Q: How does a nanobody grip a site on Maritalea gamma-glutamylcyclotransferase where acidic side chains and exposed backbone lie among hydrophobic patches?

A: It has to cover the greasy parts while giving partners to the polar groups it takes away from water. The structures and outcomes discussed here are computed predictions, not measurements.

Q: The target sequence is: MSTYFYFAYGSNLLNERLQNRCPTARPVANAFAPGYGVNFGKIGHDDHGGSGKGTIFKSDNANERVYGVVYEMHLEEASILDRIEGIHLTLPTTYIRDANFLVHTDAGDQFQTVTYIAEPDQTPPKPYQWYWALCLSGAIQNDLPKAHQEHLASFEHMPDPDPQRPGKLEAEMLLKKAGFDYLLGPEAA

The starting nanobody, numbered sequentially rather than by an antibody scheme, is: QVQLVESGGGLVQAGGSLRLSCAASGFTFSDRIMYWYRQAPGKEREWVAAISMSGSSSRYADSVKGRFTISRDNAKNTVYLQMNSLKPEDTAVYYCNVRKGSRGGGAKNYWGQGTQVTVSA

Following Gly101 to Lys in the binder's CDR3, how does the mutant compare with the start?

A: It is predicted to bind far worse, so the start remains the running best. Gly101 only brushes the target's Phe57 and Pro120, and with lysine no reliable pose emerges. The loop may need glycine's small size or flexibility here.

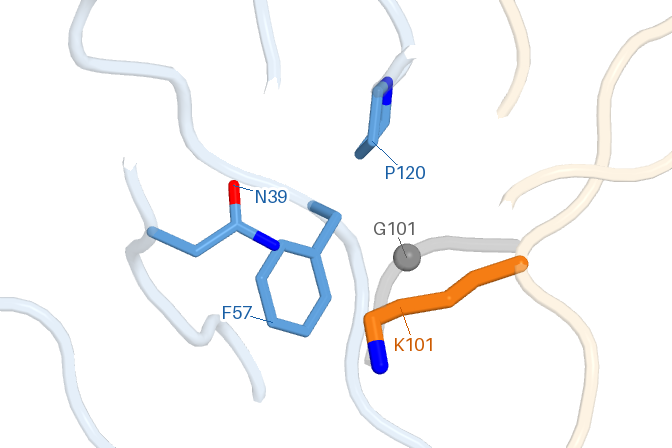
Gly101 to Lys with the target's Asn39, Phe57 and Pro120, showing the old side chain in gray, the new in orange and target residues in blue. In every panel, a dashed line is a polar contact in that particular model; some don't hold up in repeat predictions, and the text doesn't count them.

Q: Do Ser52 to Asn in CDR2 and Ala107 to Ser in CDR3 make the binder less effective?

A: No, it is predicted to be more effective, and both are kept. Asn52 rests against the target's Ile96, which serine only grazed. Ser107 retains alanine's packing and backbone pairing while adding hydrogen bonds to the backbone of the target's Pro120, Asp121 and Gln122. The binder's Arg32 also gains a salt bridge to the target's Asp60. Either substitution, or both, could be responsible.

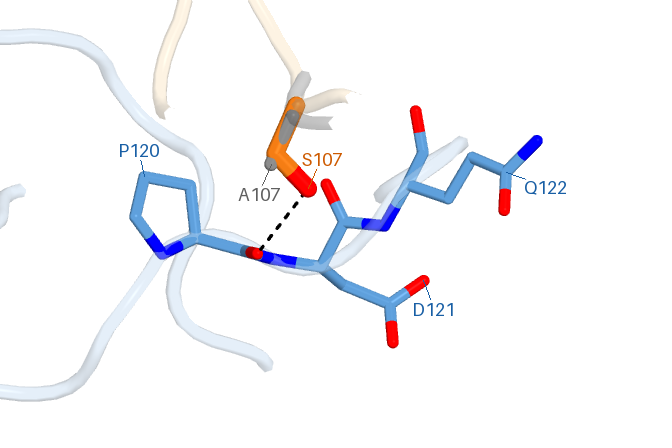
Ala107 to Ser with the target's Pro120, Asp121 and Gln122.

Q: Are Arg99 to His and Arg103 to Lys, both in CDR3, likely to harm binding?

A: Yes, the predicted harm is large, and the running best stands. Arg99 lies against the target's Glu119, while Arg103 meets its His151 and forms a salt bridge with its Glu64. The mutant has no dependable pose, and the blame cannot be divided.

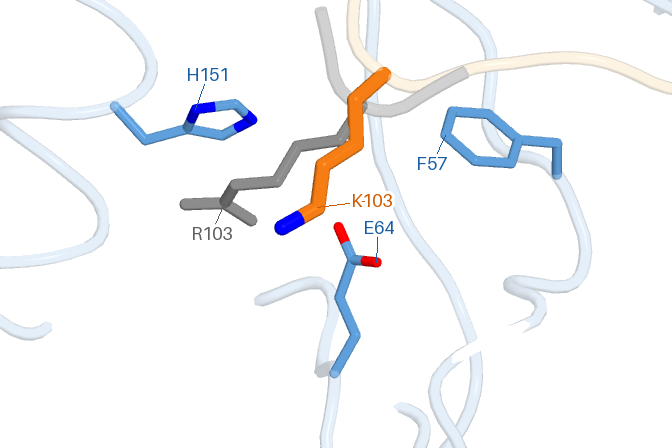
Arg103 to Lys with the target's Phe57, Glu64 and His151.

Q: In the model, do Gly101 to Ala and Ser107 to Leu tighten or loosen the complex?

A: They loosen the modelled complex greatly, leaving no trustworthy pose, and are dropped. Alanine adds a methyl group near the target's Phe57, Glu119 and Pro120, and leucine removes the hydroxyl facing the target's backbone. Crowding at either position is plausible.

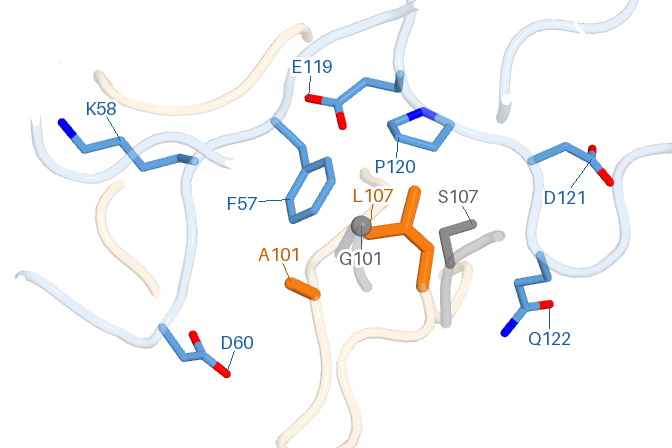
Ser107 to Leu and Gly101 to Ala with target residues including Phe57, Glu119, Pro120, Asp121 and Gln122.

Q: Does Met53 to Arg in CDR2 improve or worsen binding?

A: It improves predicted binding and joins the running best. Methionine hardly reaches the target's Tyr36, Asp98 and Ile117. Arginine hydrogen-bonds to that tyrosine, forms a salt bridge with the aspartate and lies against the target's Phe101. A long, positive side chain seems to suit this acidic and aromatic patch, outweighing contacts lost by the binder's Ile33 and Arg59.

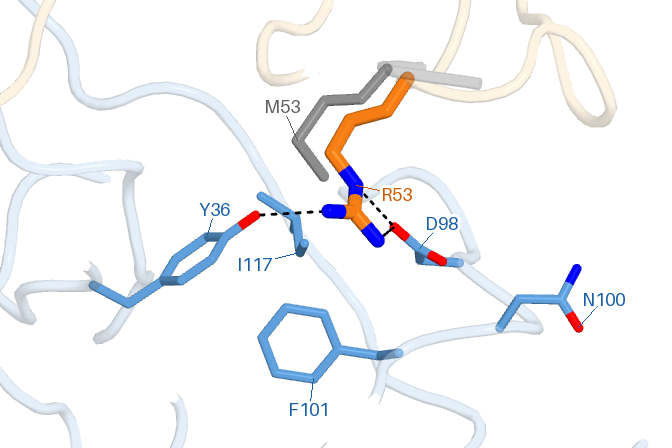
Met53 to Arg with target residues including Tyr36, Asp98 and Phe101.

Q: Is complex formation favoured or disfavoured by Ile51 to Tyr in CDR2?

A: It is strongly disfavoured in the prediction, and isoleucine stays. Ile51 skims the target's Ile96, whereas tyrosine finds no lasting contact. Hydrogen bonds also vanish from the binder's Tyr35 and Arg99 to the target's Glu119 backbone, and from the binder's Asp62 to the target's Thr90. The bulky ring may disturb the nanobody's own packing.

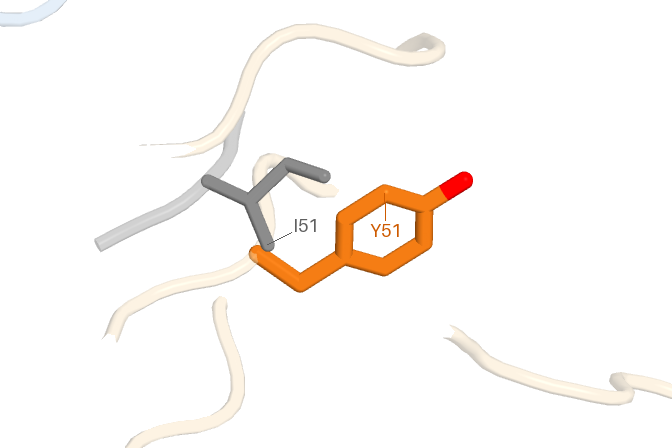
Ile51 to Tyr, with no target residue close enough to be drawn.

Q: How does the binder compare with the running best after Gly105 to Gln in CDR3?

A: It is predicted to bind comparably, and the substitution is not kept. Glycine sits lightly by the target's Asn39 and Phe155. Glutamine packs against the target's Phe40 and Pro124 and hydrogen-bonds to the backbone of its Phe40 and Pro125. The contacts do not explain why this brings no gain.

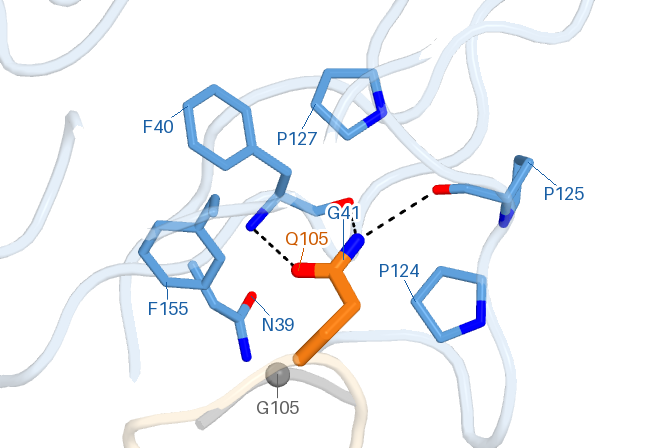
Gly105 to Gln with target residues including Asn39, Phe40, Pro124 and Pro125.

Q: Does Arg59 to Ile in CDR2 make the binder less effective?

A: No, the model finds it more effective, and this becomes the running best. Arginine touches the target's Ile87 and Ile96 and hydrogen-bonds to the Ile87 backbone. Isoleucine gives up that bond and nestles against the target's Thr94 and Ile96, while the binder's Ile33 regains contact with the target's Ala118. This largely nonpolar patch probably prefers a compact hydrocarbon to a charge.

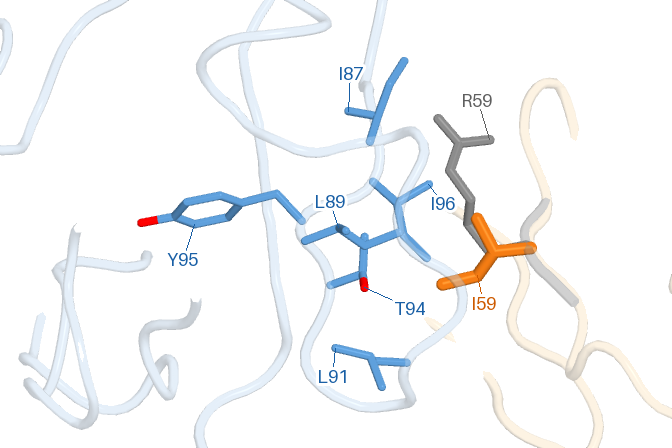
Arg59 to Ile with target residues including Ile87, Thr94 and Ile96.

Q: Is Arg103 to Ser likely to be harmful?

A: Yes, predicted binding falls, so arginine stays. Serine hydrogen-bonds to the target's Glu64, but the salt bridge is gone, as is the packing against that glutamate and the target's His151. Reach and charge both appear useful.

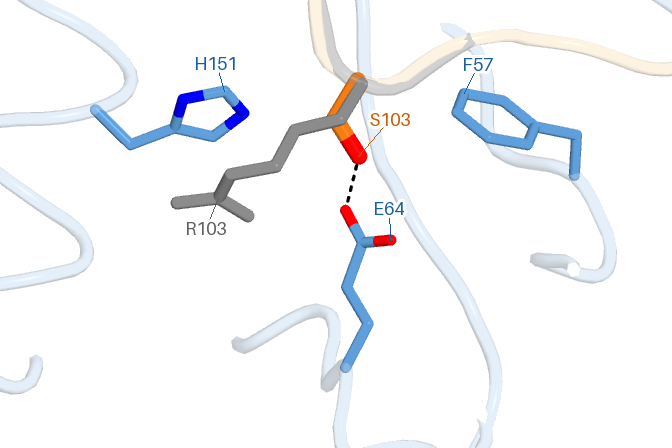
Arg103 to Ser with the target's Phe57, Glu64 and His151.

Q: Do Arg99 to Lys and Gly104 to Ser, both in CDR3, tighten or loosen the complex?

A: They loosen the computed complex, and neither is kept. Lysine still lies against the target's Glu119 but lacks arginine's hydrogen bond to its backbone. Serine, like glycine, merely grazes the target's Phe155. The lost bond is a plausible cause, though a stiffer loop could contribute.

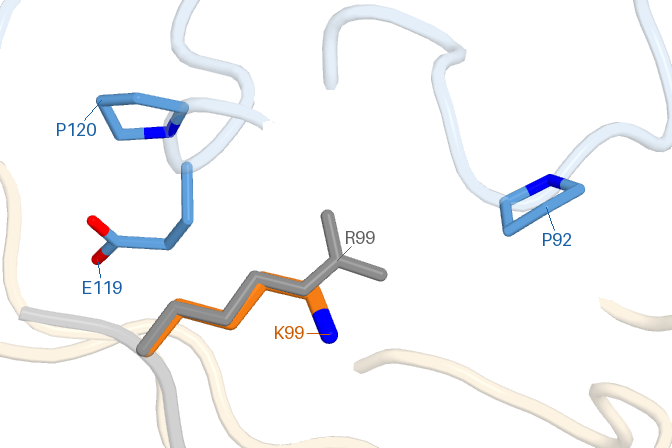
Arg99 to Lys with the target's Pro92, Glu119 and Pro120.

Q: Does Gly104 to Pro improve or worsen binding?

A: It worsens predicted binding greatly and is discarded. The faint contact with the target's Phe155 persists. The binder's Ser57 and Arg103 gain hydrogen bonds to the target's Arg97 backbone and His151 respectively, while the binder's Tyr35 loses its bond to the target's Glu119 backbone. That exchange hardly explains the drop, so proline may be restricting the loop's shape.

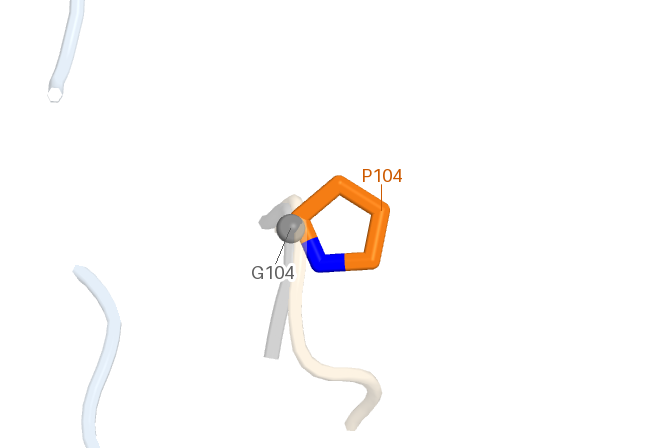
Gly104 to Pro, with no target residue near enough to appear.

Q: Do Arg103 to Phe and Ser107 to Lys favour or disfavour complex formation?

A: They are predicted to disfavour it strongly, with no credible pose, and the running best holds. Phenylalanine cannot form a salt bridge with the target's Glu64, and lysine puts a long chain where serine fits against the target's backbone. Their separate effects are unknown.

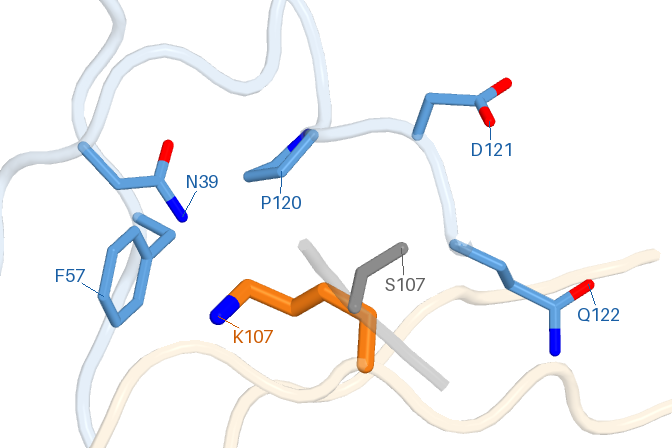
Ser107 to Lys with target residues including Pro120, Asp121 and Gln122.

Q: Following Gly105 to Pro, how does the binder compare with the running best?

A: It is expected to bind worse, so glycine stays. Proline makes the same light contacts with the target's Asn39 and Phe155. The binder's Gly104 gains a backbone hydrogen bond to that asparagine, but its Arg103 stops packing against the target's Glu64. Since glutamine is tolerated here, proline's constrained backbone is a likelier cause than size.

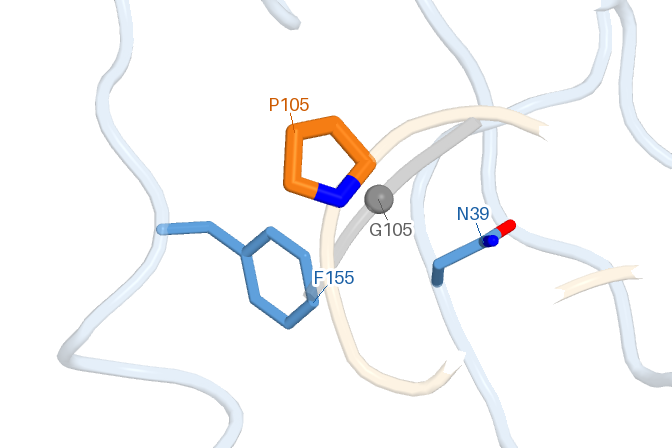
Gly105 to Pro with the target's Asn39 and Phe155.

Q: Does Arg99 to Leu make the binder less effective?

A: Yes, it is predicted to be far less effective, with no convincing pose, and arginine is retained. Leucine's side chain offers neither a hydrogen bond to the target's Glu119 backbone nor a positive charge beside that acid. Taken with the histidine and lysine mutants, this suggests that arginine's guanidinium group matters.

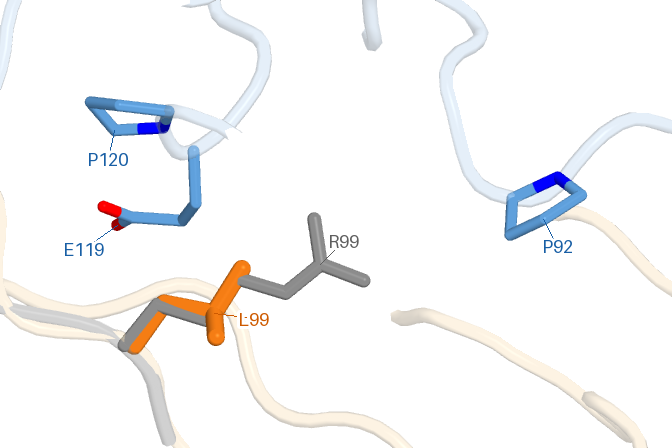
Arg99 to Leu with the target's Pro92, Glu119 and Pro120.

Q: Is Asn109 to Pro in CDR3 likely to be harmful?

A: No, it looks neutral in the prediction, and the running best is unchanged. A hydrogen bond to the target's Gln122 gives way to packing against it, and the binder's Asp62 settles against the target's Thr90. The lost bond seems replaceable.

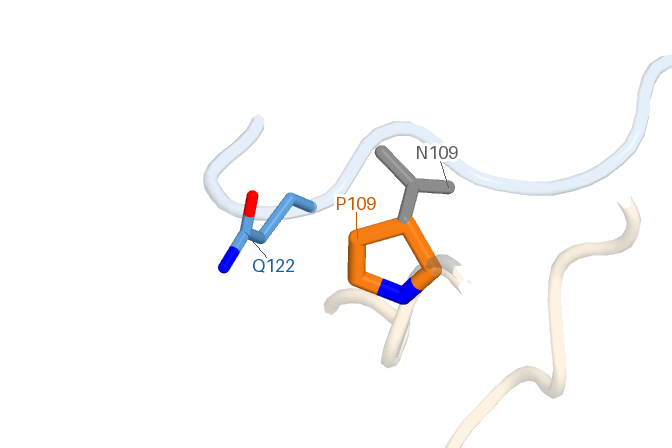
Asn109 to Pro with the target's Gln122.

Q: Which design is best overall?

A: The one combining Ser52 to Asn, Met53 to Arg, Arg59 to Ile and Ala107 to Ser. It has a confidently modelled interface and is predicted to bind far better than the start.

Its sequence is: QVQLVESGGGLVQAGGSLRLSCAASGFTFSDRIMYWYRQAPGKEREWVAAINRSGSSSIYADSVKGRFTISRDNAKNTVYLQMNSLKPEDTAVYYCNVRKGSRGGGSKNYWGQGTQVTVSA

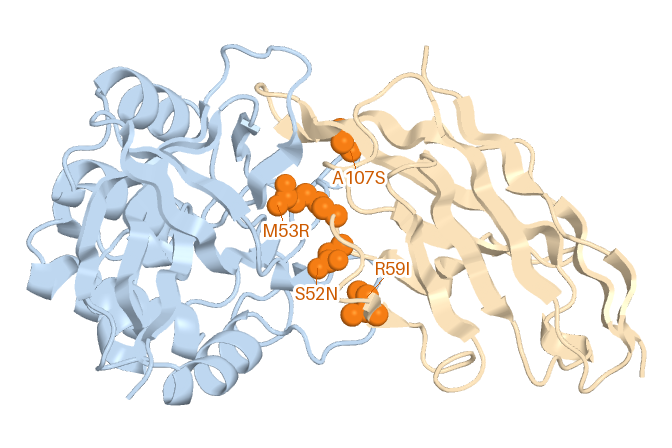
The whole final complex, with the target in pale blue, the binder in pale orange and side chains that differ from the start as orange spheres.

Q: What does this target want from a binder?

A: The predictions favour arginines at binder positions 53, 99 and 103, facing the target's Asp98, Glu119 and Glu64. They favour hydrophobic cover around the target's Ile96, supplied by the binder's Ile59 and Ile33. Asn52 and Ser107, supported only as a pair, offer small polar groups to the target's backbone. The binder's Arg32 and Lys100, which pair with the target's Asp60, and Trp47, against the target's Thr90 to Pro92, also carry the modelled interface but are never varied.

The predictions favour keeping glycine at binder positions 101 and 104, and avoiding tyrosine at 51, proline at 104 or 105, and probably bulk at 107. Positions 105 and 109 allow some freedom, but an added contact does not by itself mean better predicted binding.